Client: The target is a GtrA-like protein domain-containing protein from Opitutae.

Target sequence: MAALASAFFILWGVYINWNYGTEAIIQVGVTQGIISFVSTFISSDALQRLYRTIKRFGWHGSINVPVGFLLINGAIFGAHFLAGTPRILPTMAPGLIVSVFFCSAYTYRLSLAFAKREA

Starting minibinder: DPDPYPVQVSYEEHLELRLEVLEALVDDMDEIVEKVGGPFARFLRMQFADQRDATRFLLDLVRQ

Predicted starting complex, target first:
């Protein structure tokens, strides 16, 4: 089951916002839980679709890493902002670190998969 | 000049590529966890594996 990583992100968010009251803690936990679940299904799709677009423009595929990072984490920031999370960037911190590696590693393997099509 | 990055691919083809990438990433992380270890590498492996499992689930649904 794909829930274990989500538990860490939920607990981290609750911890970071602990001093903002019970309503904030519940809201942050729910928001982070939804983000983590949706990301399991969408983040790799986003990188894959973006990579195709970047290569169609004639740009180097490595641009997928910073652009994908900004798109994915921009969307997550927006979700926290709209939900009213008190401490958005500290709540996002472990996800930001993980997404640097995720975007880089996924794009690398994606580039290898597309290289076979170019040969 | 053939288009190696077609705009329209079936959802099944999209998921097949995604699964190929994620399976490779999980294998990469298995090696890193074995050789280097540490909680961060295990956490990354968990992230890739979760997405691999979700992709397998979706692919099974599409192929029914």
């Amino acid at each position: 089951m794909a829930a274990l990583a989500s538990a860490f992100f939920i607990l981290w968010g609750v911890y970071i916002n602990w001093n903002y009251g019970t309503e904030a803690i519940i809201q942050v936990g729910v928001t982070q839980g939804i983000i983590s679940f949706v990301s399991t299904f969408i983040s790799s799709d986003a990188l894959q679709r973006l990579y195709r677009t970047i290569k169609r423009f004639g740009w180097h595929g490595s641009i997928n890493v910073p652009v994908g990072f900004l798109l994915i984490n921009g969307a997550i920031f927006g979700a926290h902002f709209l939900a009213g999370t008190p401490r958005i960037l500290p709540t996002m911190a472990p996800g930001l670190i993980v997404s640097v590696f995720f975007c880089s590693a996924y794009t690398y393997r994606l580039s290898l998969a597309f290289a076979k099509r170019e040969a | 000049d053939p288009d190696p990055y077609p705009v329209q691919v079936s959802y099944e083809e999209h998921l097949e590529l995604r699964l190929e990438v994620l399976e490779a990433l999980v294998d990469d992380m298995d090696e890193i966890v074995e050789k280097v270890g540490g909680p961060f590498a295990r956490f990354l492996r968990m992230q890739f594996a979760d997405q691999r499992d979700a992709t397998r689930f979706l692919l099974d649904l599409v192929r029914q």

Consultant: The structures and binding effects discussed here, however believable, are computed and have not been measured.

Client: Is Leu22→Trp with Phe40→Met in the binder harmful or helpful?

Consultant: Harmful, the predictions say. In the binder's first helix, Trp22 keeps leucine's contact with target Tyr106 and also reaches Ser44 and Phe102. In the second helix, Met40 holds target Phe101 but lets go of Ile97. Binder Gln51 also loses its hydrogen bonds to target Ser43 and Ser44. Either substitution could be responsible, and the starting design remains the parent sequence.

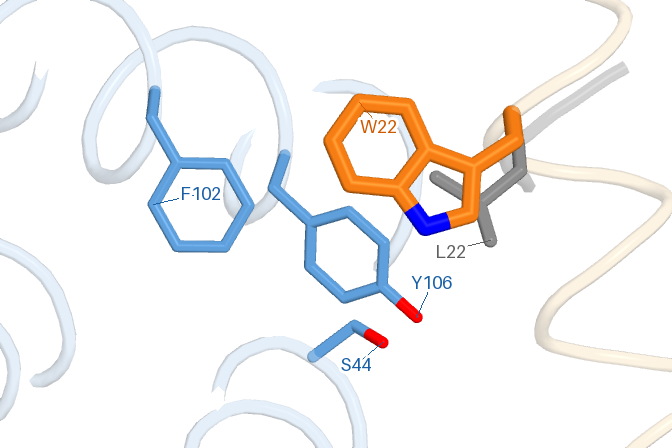
Leu22→Trp, with the old side chain in gray, the new one in orange, and target Ser44, Phe102 and Tyr106 in blue. Throughout, dashed lines are the polar contacts of just the one model drawn; a bond that most other predictions lack is treated as absent in the text.

Client: Is the candidate with Val7→Asp and Arg18→Tyr going to bind the target worse?

Consultant: Yes, it is predicted to. Both sit in the first helix. Arg18 forms a salt bridge with target Asp45 and hydrogen bonds to Ser44 and the backbone of Thr40 and Phe41, whereas tyrosine merely rests against Ser44. Asp7 gives up valine's contact with target Arg56. Losing the polar network is a plausible cause, though the two effects can't be separated.

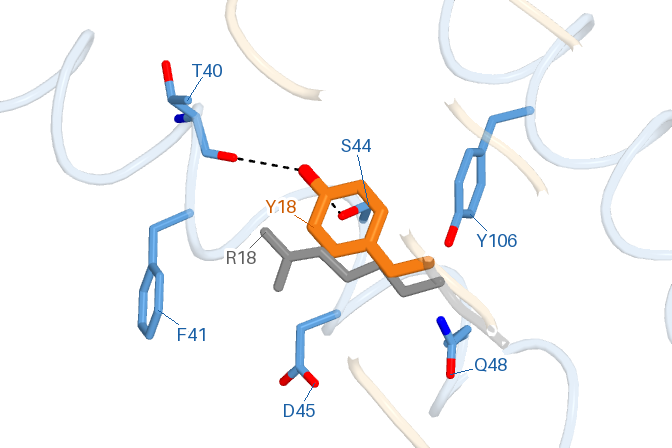
Arg18→Tyr beside target Thr40, Phe41, Ser44, Asp45 and Gln48.

Client: Does Leu25→Ile cost us anything in binding?

Consultant: No cost; predicted binding holds. Both side chains lie against target Ala105, Tyr106 and Arg109, so this spot seems to accept either shape of a medium-sized aliphatic residue. With no clear gain, the parent sequence keeps leucine.

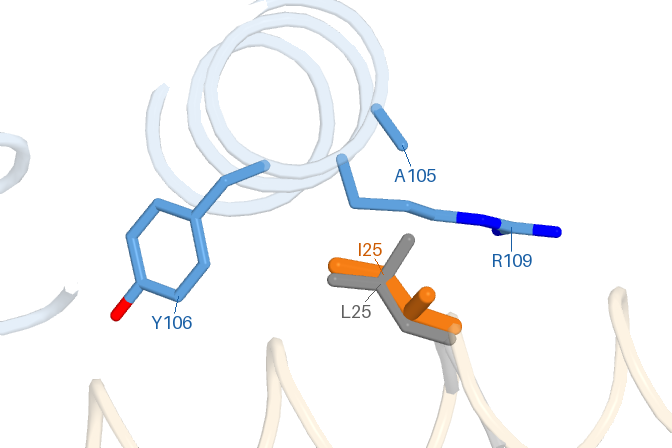
Leu25→Ile with target Ala105, Tyr106 and Arg109.

Client: Is binding better after Asp3→Glu and Glu20→Asp, or not?

Consultant: Not. It's predicted to be worse. Asp3, in the opening loop, loses its salt bridge to target Arg56, and Glu20, in the first helix, loses its own to target Lys116. Both charges are conserved, but a salt bridge also depends on reach, and one methylene more or less may misplace the carboxylate.

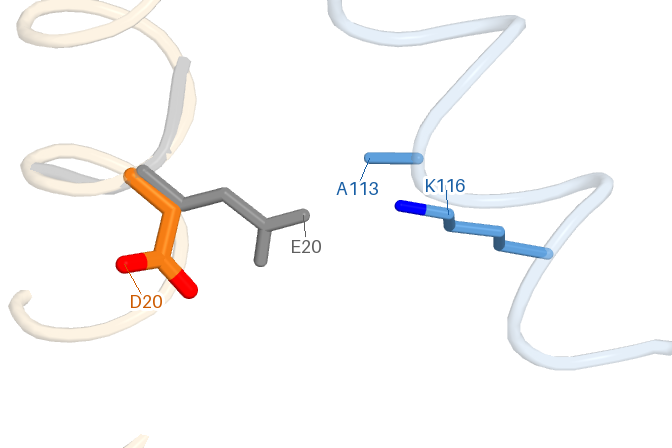
Glu20→Asp near target Ala113 and Lys116.

Client: Tighter or looser binding after Gln47→Glu and Gln51→His?

Consultant: Tighter, as modelled. In the second helix, Gln47 only grazes the target, while Glu47 settles against its Ala5 and Phe9. His51 keeps glutamine's contacts with target Thr40 and Phe102 and the hydrogen bond to Ser43, and trades the bond to Ser44 for one to the Ser39 backbone. A ring that both packs and hydrogen bonds may suit this partly polar patch, but the credit belongs to the pair. This becomes the parent sequence.

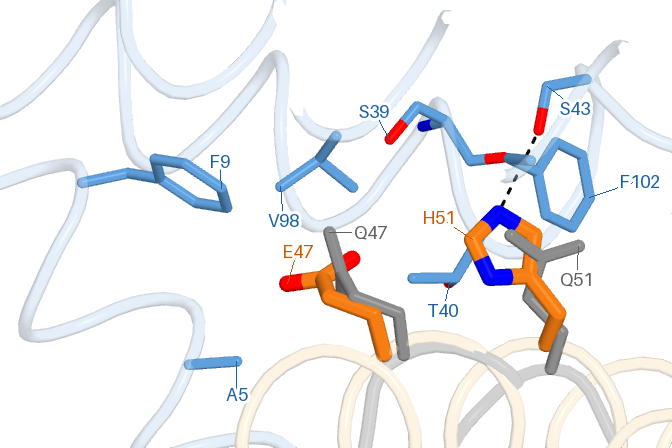
Gln47→Glu and Gln51→His among target Ala5, Phe9, Ser39, Thr40, Ser43 and Phe102.

Client: I'm deciding whether to order the candidate with Leu25→Val and Asp28→Tyr. Does it bind better or worse than the parent sequence?

Consultant: Worse; predicted binding drops. The shorter Val25 no longer reaches target Tyr106. One helical turn along, Tyr28 gives up aspartate's salt bridge with target Arg109 and finds no lasting partner. Either loss could matter.

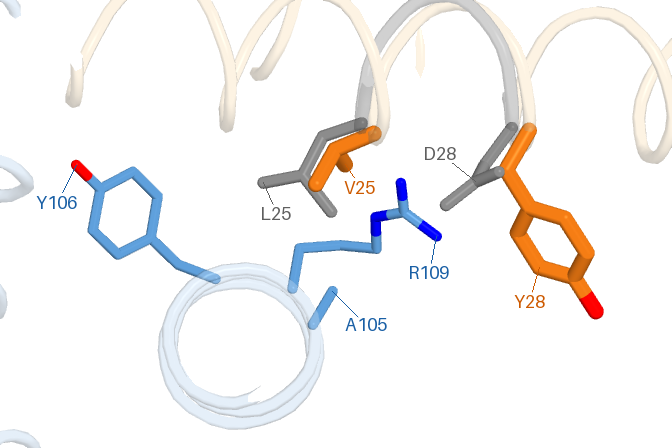
Leu25→Val and Asp28→Tyr with target Ala105, Tyr106 and Arg109.

Client: Is Tyr5→Phe with Phe48→Tyr harmful or helpful?

Consultant: Neither, going by the predictions. Tyr5, in the loop, touches target Tyr51, Lys55 and Phe114 and hydrogen bonds to Glu118, while Phe5 only brushes Arg56. In the second helix, Tyr48 keeps target Phe102 but loses Ala105. That so much can go without a clear penalty suggests the loop contributes little. The parent sequence stays.

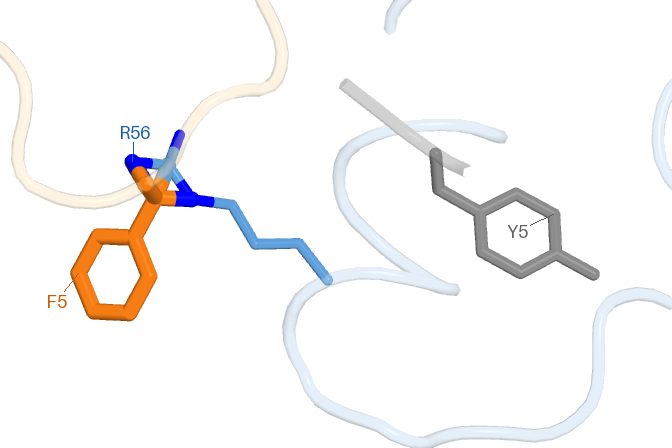
Tyr5→Phe near target Arg56, with the old binder laid onto the new pose.

Client: Will the candidate with His14→Phe and Leu58→Val bind worse?

Consultant: Yes, worse in the model. Phe14, in the first helix, still lies against target Asp45, Gln48 and Arg49, but its ring cannot make histidine's side-chain hydrogen bonds to Asp45 and Gln48. Val58 retains leucine's contact with target Phe41. That makes position 14 the likelier culprit, though it isn't changed alone.

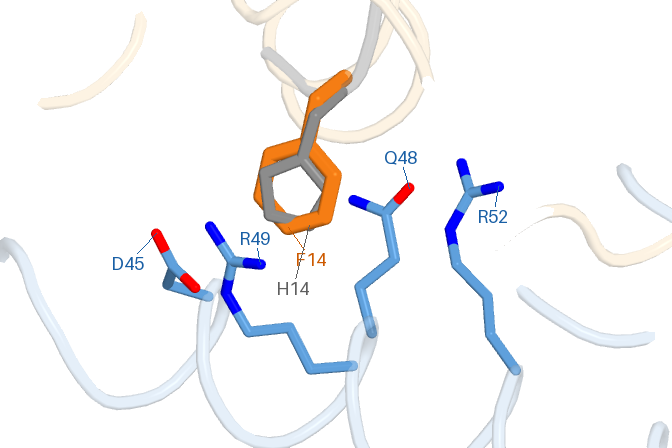
His14→Phe beside target Asp45, Gln48, Arg49 and Arg52.

Client: Do Phe40→Tyr and Leu44→Lys cost us any binding?

Consultant: Yes, a great deal of predicted binding is lost. Binder Phe40 and Leu44 cover a greasy patch made of target Ile97, Val98 and Phe101. Tyr40 hardly reaches Phe101 and leaves Ile97, while Lys44 keeps only Phe101. A hydroxyl and a charge are probably costly to bury where nothing polar can partner them.

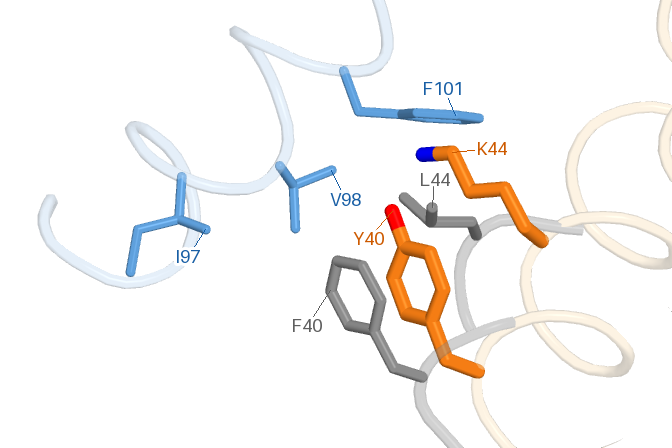
Phe40→Tyr and Leu44→Lys facing target Ile97, Val98 and Phe101.

Client: Is binding better after Leu22→Phe alone, or not?

Consultant: Not. The prediction is worse. Phenylalanine keeps target Phe102 and Tyr106 and adds Ser44, but binder Arg18 loses its hold on target Gln48, and binder Leu44 slips off target Val98. As with tryptophan, the ring may be too bulky here, gaining contact at its neighbors' expense.

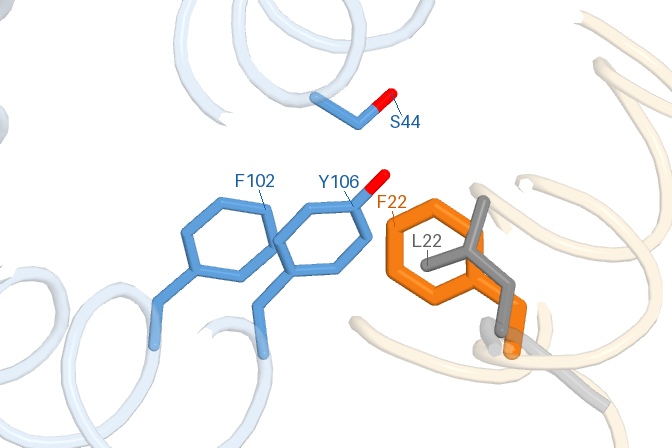
Leu22→Phe with target Ser44, Phe102 and Tyr106.

Client: Tighter or looser binding after Asp50→Asn?

Consultant: Neither, really, as computed. This second-helix residue meets the start of the target chain. Both versions touch target Ala2 and hydrogen bond to its backbone, and asparagine also touches Met1. The charge looks dispensable, but the parent sequence keeps aspartate.

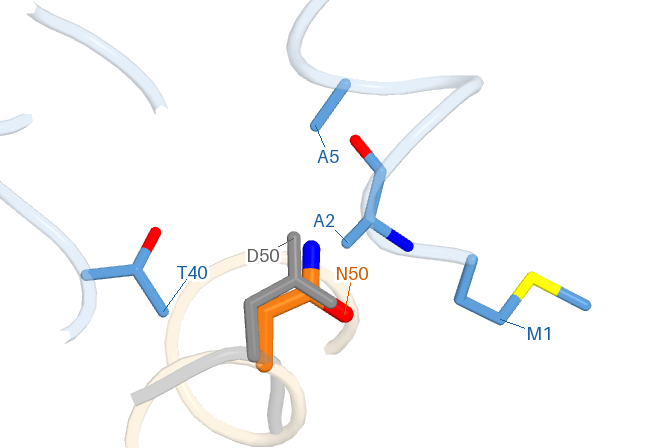
Asp50→Asn near target Met1, Ala2, Ala5 and Thr40.

Client: Suppose I order Leu44→Phe with Met46→Arg. Does that bind better or worse than the parent sequence?

Consultant: Neither; it's expected to be about the same. Phe44 covers target Val98 and Phe101 as leucine does, which fits a preference for hydrophobic residues there. Arg46 loses methionine's contact with target Ala5 and only skims Leu4. Either both are tolerated or their effects cancel, and neither is carried forward.

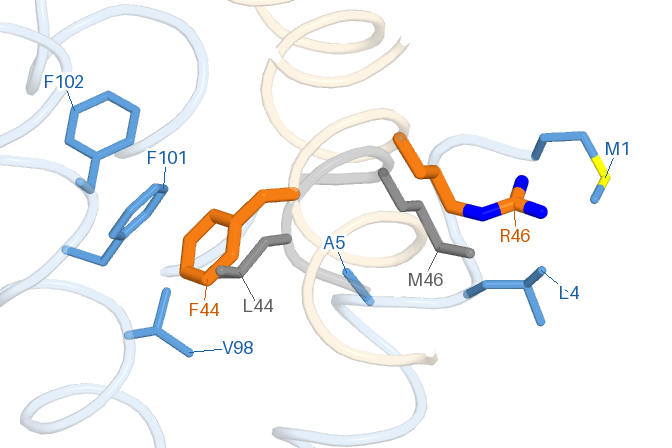
Leu44→Phe and Met46→Arg with target Leu4, Ala5, Val98 and Phe101.

Client: Is Arg18→Gln harmful or helpful?

Consultant: Helpful, according to the predictions. The salt bridge to target Asp45 and the bond to the Phe41 backbone disappear, but glutamine hydrogen bonds to target Ser44, Gln48 and the Asp45 backbone. The site seems to want well-placed hydrogen bonds more than a positive charge. A compact amide can supply them, whereas the earlier tyrosine makes none. Gln18 enters the parent sequence.

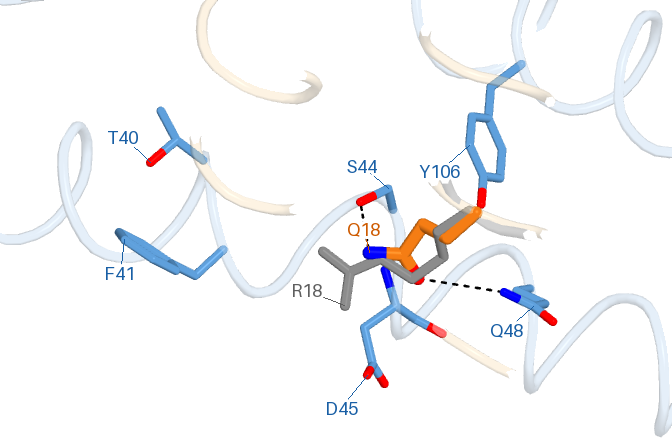
Arg18→Gln among target Thr40, Phe41, Ser44, Asp45 and Gln48.

Client: Is the candidate with Tyr5→Val and Leu25→Phe going to bind worse?

Consultant: Yes, far worse by prediction. Val5 has no lasting contact with the target. Phe25 gains target Phe102 but leaves Arg109, while binder Leu22 loses target Phe102 and binder Phe48 loses target Ala105. Since the earlier Phe5 candidate sheds most of that position's contacts without clear harm, I suspect crowding by Phe25, though the pairing leaves it unproven.

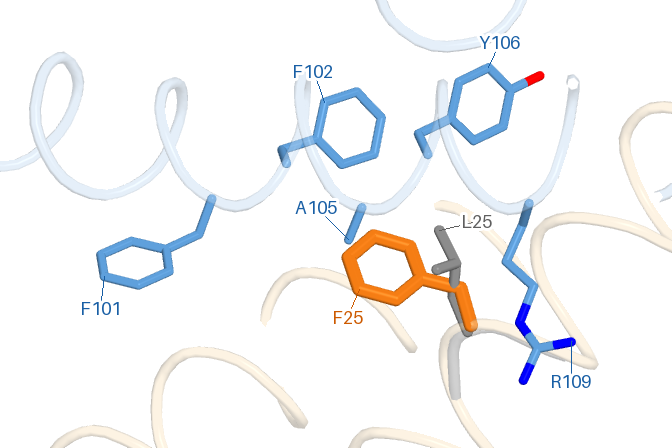
Leu25→Phe with target Phe101, Phe102, Ala105, Tyr106 and Arg109.

Client: Do Asp3→Ser and Ser10→Ala cost us anything?

Consultant: No, the candidate gains predicted binding. Neither position touches the target steadily before or after, as Asp3's early salt bridge is already absent from the parent sequence's model. Alanine may stabilize the first helix, and binder Gln18 gains contact with target Asp45, but the contacts don't really explain the result. Both substitutions are carried forward.

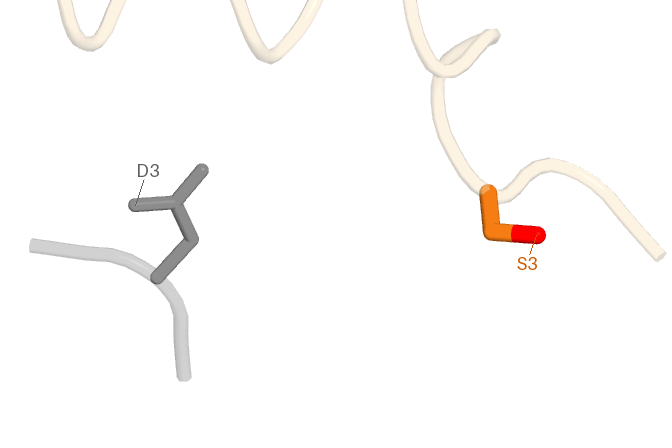
Asp3→Ser, with the old binder laid onto the new pose and no target residue near enough to draw.

Client: Is binding better after Phe40→Lys and Glu47→Trp, or not?

Consultant: Not. It's modelled as worse. Lys40 abandons target Ile97 and Phe101. Trp47 keeps glutamate's contacts with target Ala5, Phe9 and Val98 and adds Thr40, while binder Gln18 loses its hydrogen bond to target Ser44. Uncovering the hydrophobic patch is a likely cause, although tryptophan's bulk may contribute.

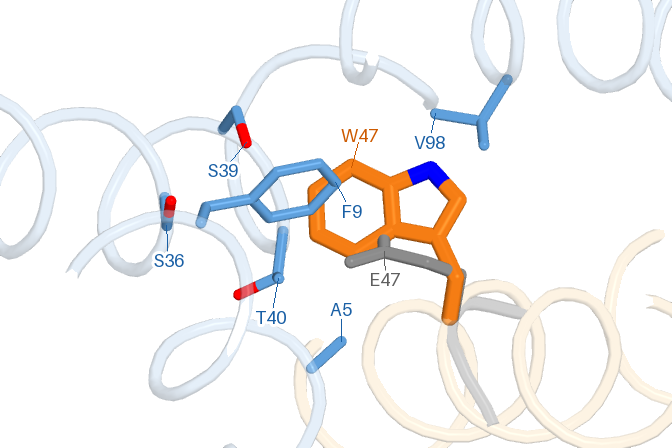
Glu47→Trp with target Ala5, Phe9, Ser36, Ser39, Thr40 and Val98.

Client: Which design comes out best overall?

Consultant: The one carrying Asp3→Ser, Ser10→Ala, Arg18→Gln, Gln47→Glu and Gln51→His. It is predicted to bind far better than the starting design, with a confidently modelled interface.

Final sequence: DPSPYPVQVAYEEHLELQLEVLEALVDDMDEIVEKVGGPFARFLRMEFADHRDATRFLLDLVRQ

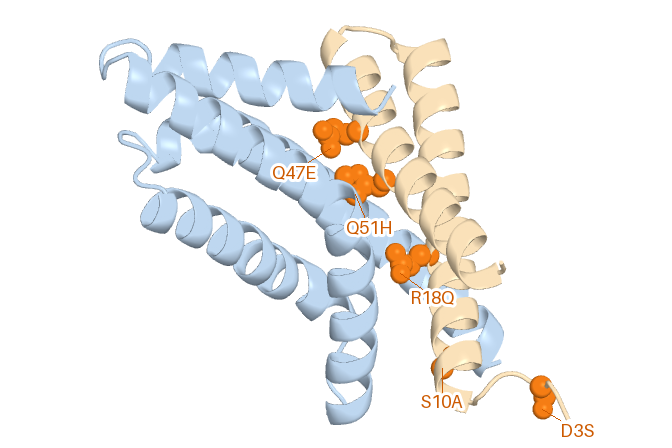
The final complex, with the target in pale blue, the binder in pale orange and the side chains that differ from the start as orange spheres.

Client: So what does this target want from a binder?

Consultant: The predictions favor two helices that match polar patches with polar residues and greasy patches with snug hydrophobic ones. In the first helix, that means histidine at 14 and glutamine at 18, hydrogen bonding around target Ser44, Asp45 and Gln48. Aliphatic residues at 17, 21, 22 and 25 cover the target surface from Phe102 to Phe114, with leucine preferred at 22 and leucine or isoleucine at 25. Asp28 pairs with target Arg109.

In the second helix, they favor hydrophobic residues at 40, 43, 44 and 48, against target Phe8, Phe9, Ile97, Val98, Phe101 and Phe102, together with the Glu47 and His51 pair. Phenylalanine looks safest at 40, since every candidate replacing it fares worse, though always with a second substitution. Position 50 accepts aspartate or asparagine.

The predictions argue against an aromatic ring at 22. Less certainly, because these substitutions come in pairs, they also argue against a ring at 25, polar or charged groups at 40 and 44, shortening Glu20, and losing the hydrogen bonds at 14 and 18 or the salt bridge at 28.